The target is the HTH-type transcriptional repressor YcgE from Yersiniaceae.

Target sequence: MATYSISEVAQLCGINPVTLRAWQRRYGLLKPQRTEGGHRQFNDDDIVRIRSILRWIERGVPVSQIKPLLDGGTVPDESTNWVTLQQQLLALIQTPAPHKLRSRIFELGREYPPQAFIDYVLRPLRSQLKHDHQLLHMLSSLLDGVIIEYATFCMLGARKKPGENVLLLGWGNTDPTELWMAAIVLAKNNMHIDILPGSLASPQLAMFKAERYFICTDGVLNTAKRRQLAAWDDAGLNITFIDNHSLLTHTAEHRHE

Starting nanobody, numbered sequentially: QVQLVESGGGLVQAGGSLRLSCAASGYTDSILSVGWFRQAPGKEREGVAAMLLLFELPLYADSVKGRFTISRDKGKNTVYLQMDSLKPEDTATYYCAAASKTRGGRTEQHWGQGTQVTVSS

Every structure and effect reported here comes from computational prediction of the interface, not from measurement.

## Variant 1: positions 50, 55 and 97

A50->W and F55->H in CDR2, with A97->D in CDR3, score far below the starting design. Originally, A50 fits against target H133 and L136, F55 covers target Q86, Q87, L90 and Q128, and the A97 backbone hydrogen-bonds to target H131. The variant cannot be placed reliably, and added bulk, lost hydrophobic surface or the new charge could each be responsible.

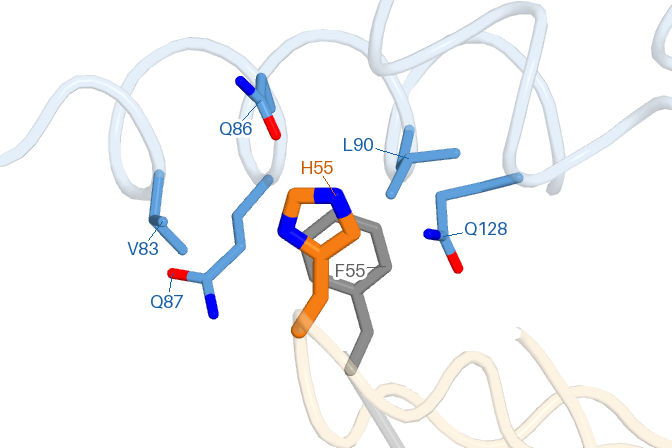
F55->H beside target V83, Q86, Q87, L90 and Q128, with the old side chain gray, the new one orange and target residues blue. Each close-up shows one of several predicted models, with close polar atoms joined by dashes; the text goes by what most predictions agree on, which may be fewer bonds.

## Variant 2: positions 32, 33 and 57

Combining L32->Y and S33->N in CDR1 with L57->I in CDR2 is predicted to diminish binding sharply. In the starting design, L32 rests on target S127 and Q128, and L57 on target L90 and Q94. Reshaping either leucine may spoil its fit, but no dependable complex emerges to show this.

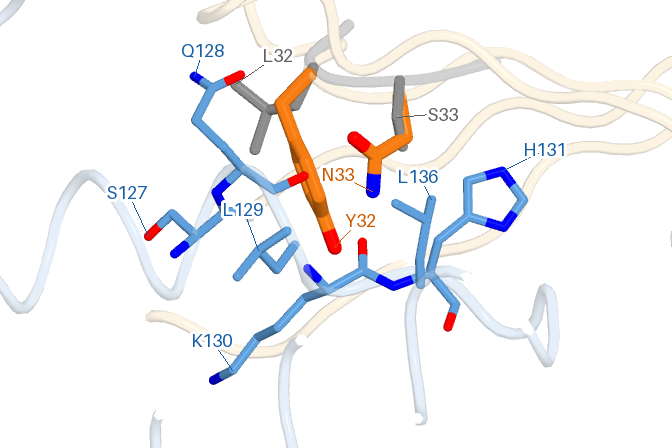
S33->N and L32->Y, laid onto the earlier pose, near target S127 to H131 and L136.

## Variant 3: position 33

On its own, S33->N scores above the starting design. Serine only grazes the target, whereas the longer asparagine hydrogen-bonds to target H131 and the backbone of Q128 and K130, and packs against H131 and L136. An amide both donates and accepts hydrogen bonds, which plausibly suits this junction of helix and loop. This becomes the working design, and suggests that the previous loss involves the leucine mutations.

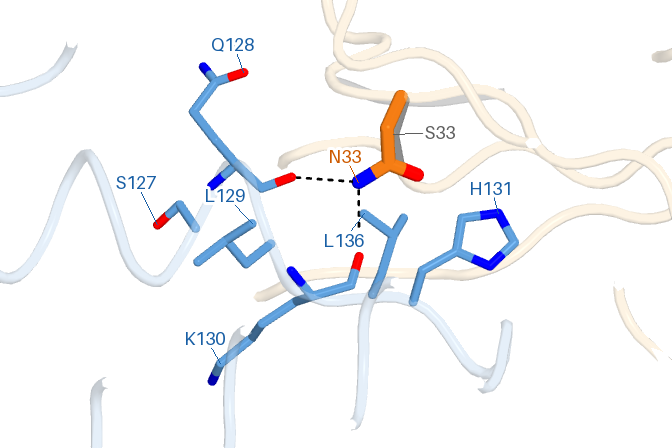
S33->N with target S127 to H131 and L136.

## Variant 4: positions 35, 59 and 97

G35->R, L59->I and A97->N, one in each CDR, score far below the working design. Beforehand, G35 lies beside target H131 and H133, L59 touches target L136 and L139, and A97 bonds through its backbone to target H131. Arginine may not fit where glycine sits, although the uncertain pose leaves all three mutations suspect.

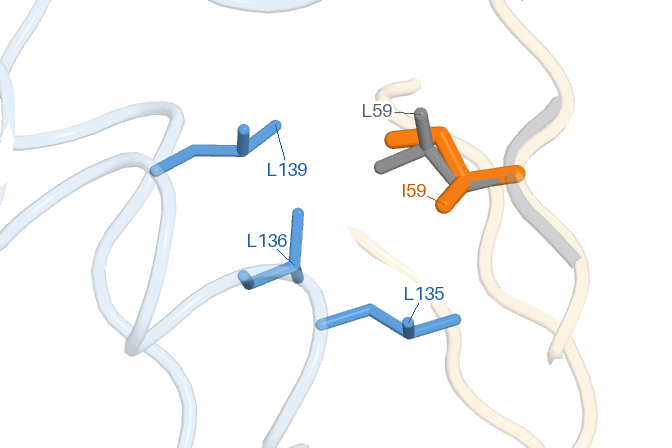
L59->I, laid onto the earlier pose, with target L135, L136 and L139.

## Variant 5: position 33

N33->T is predicted to diminish binding greatly. Threonine retains the packing on target H131 and L136 and the bond to the Q128 backbone, but gives up the bonds to K130 and H131. Binder L54 also loses contact with target Q128. The short, branched side chain seems a poor substitute for the amide.

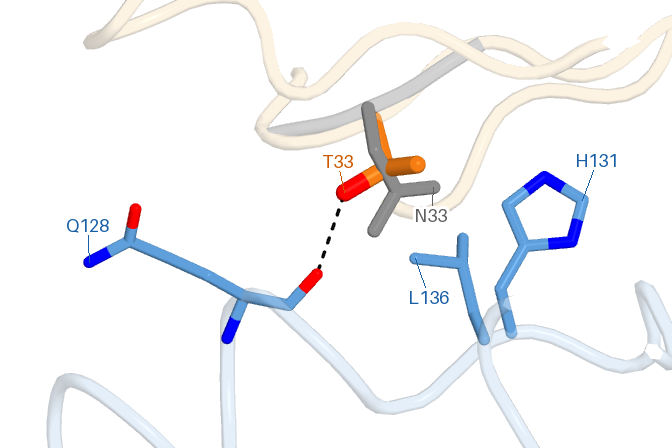
N33->T with target Q128, H131 and L136, the old binder laid onto the new pose.

## Variant 6: position 57

With L57->P, the nanobody scores far below the working design. Leucine lies against L90 and Q94 on a target helix, while the proline variant finds no convincing placement. Proline has less reach and restricts the backbone, so it may both remove packing and distort CDR2.

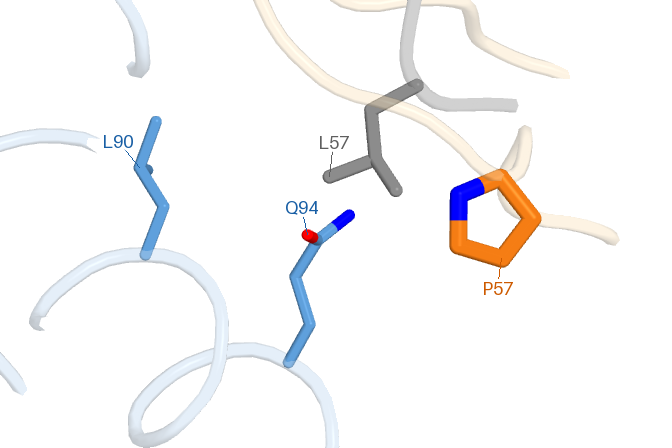
L57->P with target L90 and Q94.

## Variant 7: positions 55, 99 and 105

F55->L, joined by A99->L and G105->Y in CDR3, is predicted to diminish binding severely. In the working design, F55 spreads over target V83, Q86, Q87, L90 and Q128, A99 meets target H131, and G105 has no stable partner. Losing the broad ring or crowding the histidine could explain why the complex becomes uncertain.

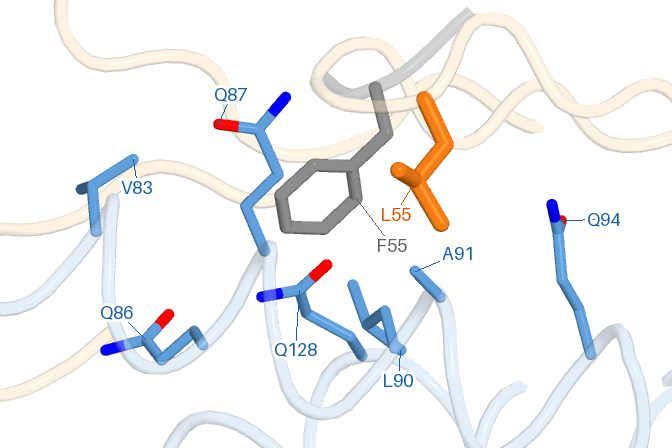
F55->L with target V83, Q86, Q87, L90, A91, Q94 and Q128.

## Variant 8: positions 32, 97 and 99

The variant carrying L32->M, A97->K and A99->R scores far below the working design. Both alanines adjoin target H131, where two long cationic side chains may be hard to accommodate. Methionine could also disturb the packing on target S127 and Q128, and no trustworthy pose separates these possibilities.

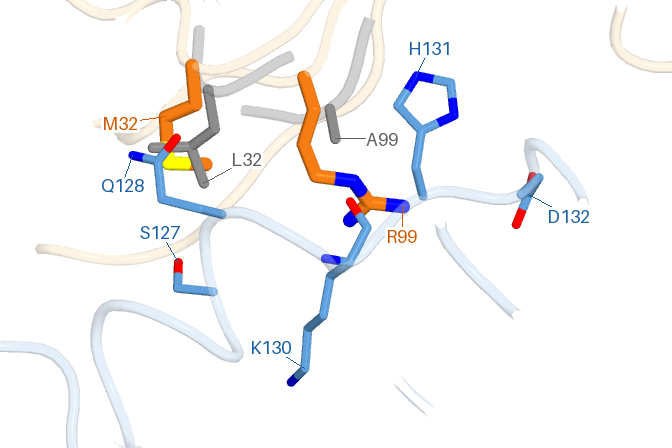
A99->R and L32->M with target S127, Q128 and K130 to D132.

## Variant 9: positions 52, 54 and 57

Together, L52->A, L54->I and L57->K in CDR2 are predicted to diminish binding steeply. L52 ordinarily bridges target L90 and L136, L54 touches target Q128, and L57 covers target L90 and Q94. The variant has no clear placement, perhaps because it strips hydrophobic cover from the target leucines and brings a charge beside them.

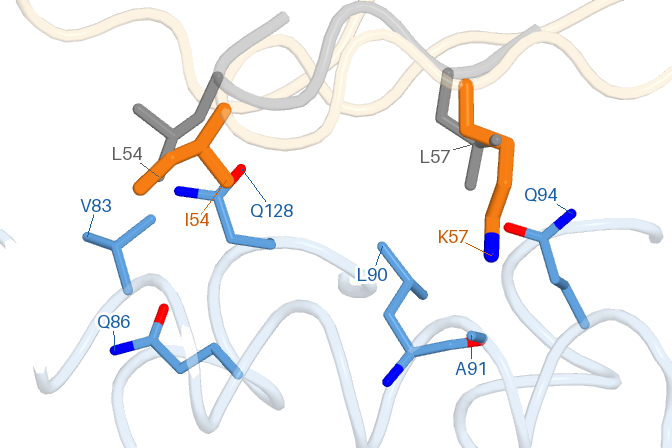
L54->I and L57->K, laid onto the earlier pose, with target V83, Q86, L90, A91, Q94 and Q128.

## Variant 10: position 32

L32->F alone scores far below the working design. Leucine's fit against target S127 and Q128 gives way to an unreliable complex. The site seems to tolerate a rigid aromatic ring poorly, which may also apply to the tyrosine in variant 2.

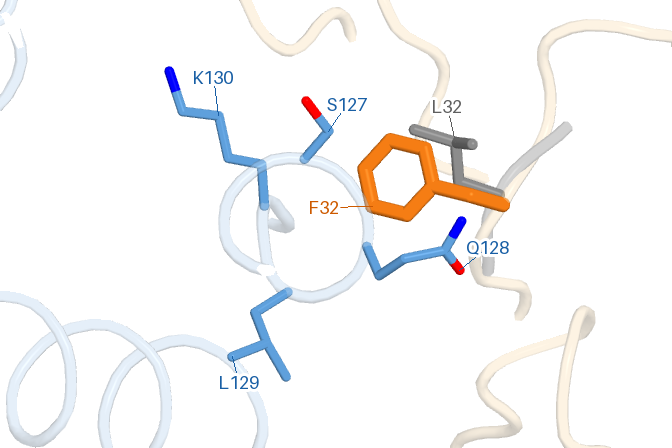
L32->F, laid onto the earlier pose, with target S127 to K130.

## Variant 11: position 109

In CDR3, Q109->D is predicted to diminish binding. Glutamine hydrogen-bonds to target H131 and the D132 backbone, whereas aspartate puts a negative charge near that of D132, probably causing repulsion. Binder A97 also loses its bond to target H131, and a new contact between binder L59 and target L135 does not compensate.

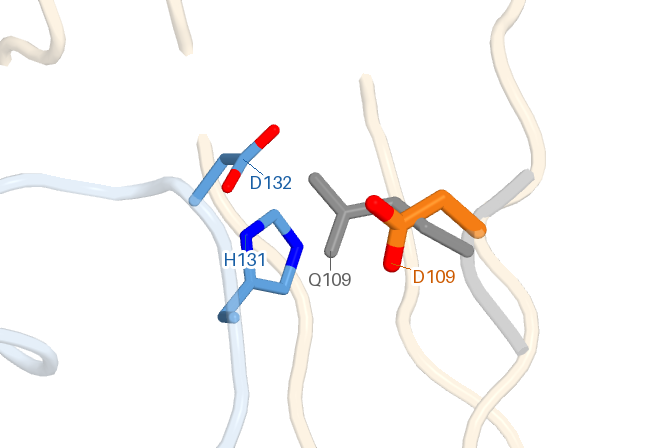
Q109->D with target H131 and D132.

## Variant 12: position 33

N33->A scores far below the working design. A methyl group cannot reproduce the amide's hydrogen bonds to target Q128, K130 and H131, and the pose becomes doubtful. Polarity appears to matter here, though threonine shows that it is not sufficient.

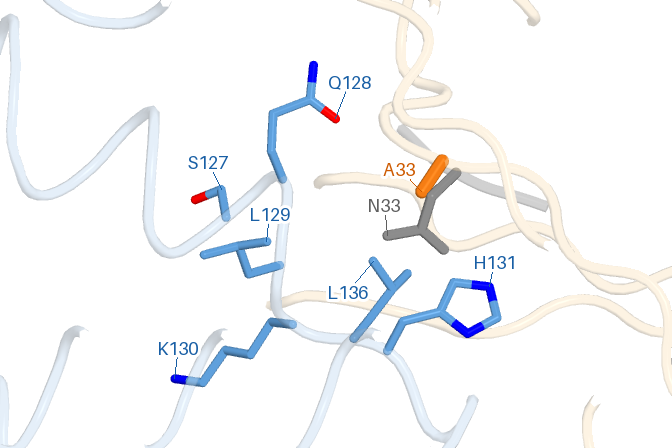
N33->A with target S127 to H131 and L136.

## Variant 13: positions 33, 54 and 102

The reversion N33->S, with L54->K in CDR2 and T102->I in CDR3, is predicted to boost binding. K54 keeps the contact with target Q128 and also reaches V83, plausibly through its long aliphatic stem, while I102 has no lasting contact. The backbones of binder G35 and G104 gain hydrogen bonds to target H131 and N244, respectively.

These gains apparently outweigh losing the asparagine's bonds and the bond from binder Q109 to the target D132 backbone. No single mutation can be credited, and all three enter the working design.

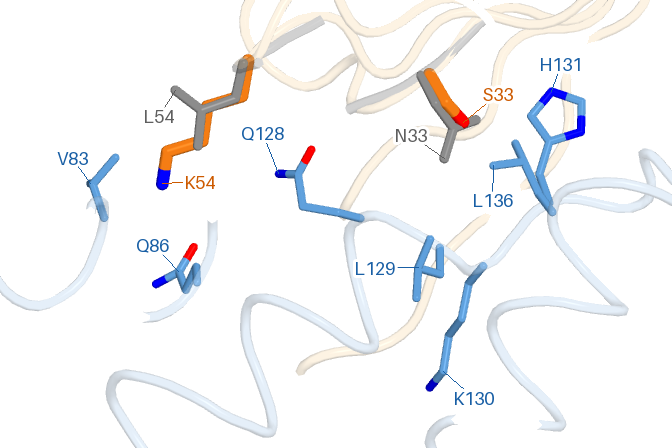
N33->S and L54->K with target V83, Q86, Q128 to H131 and L136.

## Variant 14: positions 58, 59 and 99

P58->A and L59->Y in CDR2, with A99->S in CDR3, score above the working design. Tyrosine preserves the packing on target L135, L136 and L139 and adds a hydrogen bond to target Q94, which binder L57 no longer touches. S99 stays against target H131 and bonds to the K130 backbone. Position 58 makes no steady contact before or after, and binder Q109 regains its bond to the target D132 backbone.

Adding hydroxyl groups while keeping their residues' packing is a likely explanation, although the contributions are not isolated. All three mutations are carried forward.

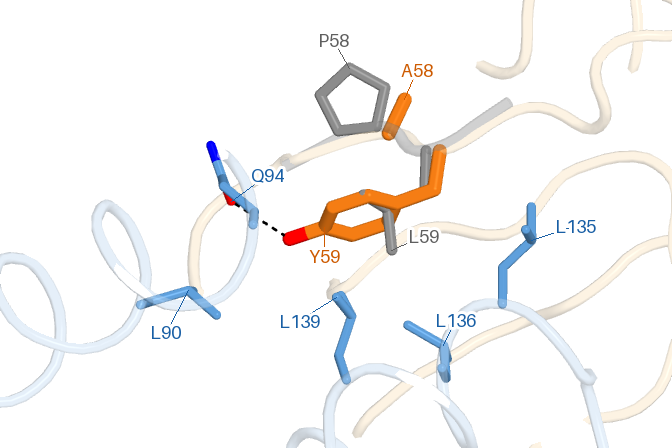
L59->Y and P58->A with target L90, Q94, L135, L136 and L139.

## Variant 15: position 109

Q109->F is predicted to diminish binding strongly. The ring still lies against target H131 and D132 but cannot hydrogen-bond to the D132 backbone, and binder G47 loses its bond to target Q134. As with aspartate, the result suggests a need for a neutral hydrogen-bonding group.

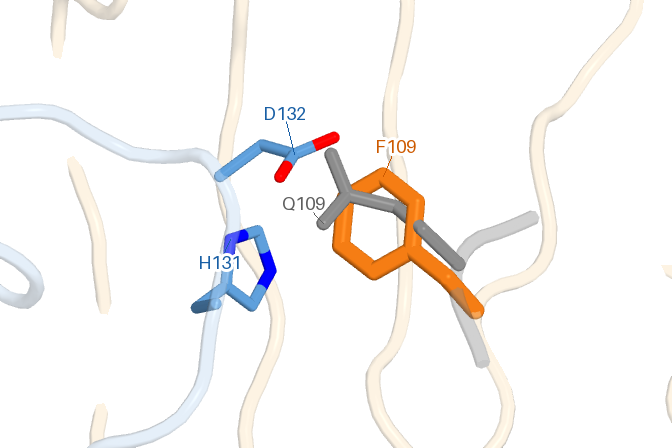
Q109->F with target H131 and D132.

## Variant 16: positions 33, 57 and 105

The combination of S33->G, L57->V and G105->K scores far below the working design. Valine may fall short of target L90, and glycine may loosen CDR1. Lysine adds positive charge where G105 skirts target R123 and K130. Without a credible pose, these explanations remain conjecture.

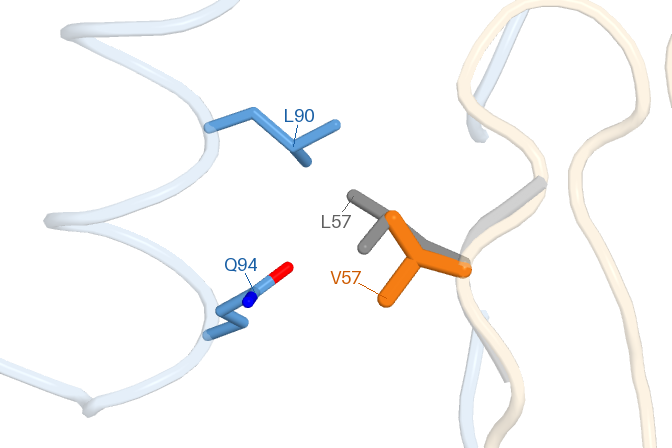
L57->V, laid onto the earlier pose, with target L90 and Q94.

## Variant 17: positions 33, 54 and 99

S33->Q, K54->Q and S99->Q are predicted to diminish binding drastically. The nanobody adopts a different pose, with Q33 and Q99 against target L247 and Q54 brushing target R212. The former contacts of K54 and S99 disappear, possibly because glutamine is too large for the serine sites beside target H131.

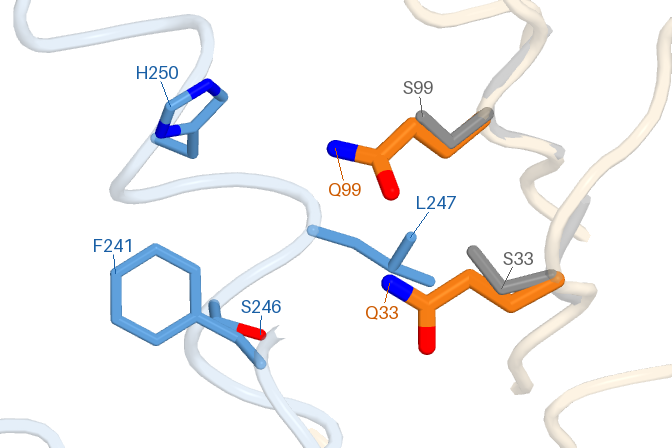
S33->Q and S99->Q with target F241, S246, L247 and H250, the old binder laid onto the new pose.

## The final design and what the target favors

Variant 14 is the best design and scores far above the start, with a confidently predicted interface. Its net mutations are L54->K, P58->A, L59->Y, A99->S and T102->I.

Final sequence: QVQLVESGGGLVQAGGSLRLSCAASGYTDSILSVGWFRQAPGKEREGVAAMLLKFELAYYADSVKGRFTISRDKGKNTVYLQMDSLKPEDTATYYCAASSKIRGGRTEQHWGQGTQVTVSS

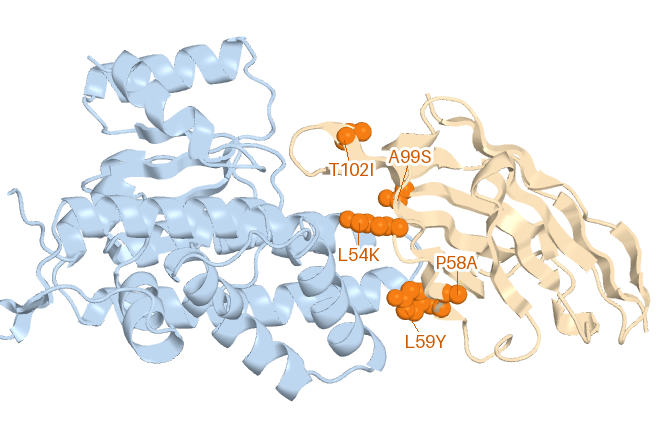
The final complex, with the target pale blue, the binder pale orange and side chains that differ from the start as orange spheres.

The predictions favor hydrophobic cover from CDR2 over the target's helical L90, L135, L136 and L139. Binder L52, F55 and L57 gather around target L90, while Y59 covers the other three leucines and bonds to target Q94. Lysine is accommodated at binder position 54, beside target V83 and Q128.

Along target K130 to Q134, they favor hydrogen bonding and close approach. The binder backbone supplies bonds at positions 35, 36, 47 to 49 and 97, and framework F37 packs alongside. The preferred binder side chains are serine or asparagine at 33, a small residue such as serine at 99, and glutamine at 109, with leucine at 32 against neighboring target S127 and Q128.

Single mutations argue against phenylalanine at 32, alanine or threonine at 33, proline at 57, and aspartate or phenylalanine at 109. With less certainty, the combined mutations also discourage trimming the hydrophobic residues around target L90 or placing bulky or charged side chains at the small binder positions facing target H131 and H133.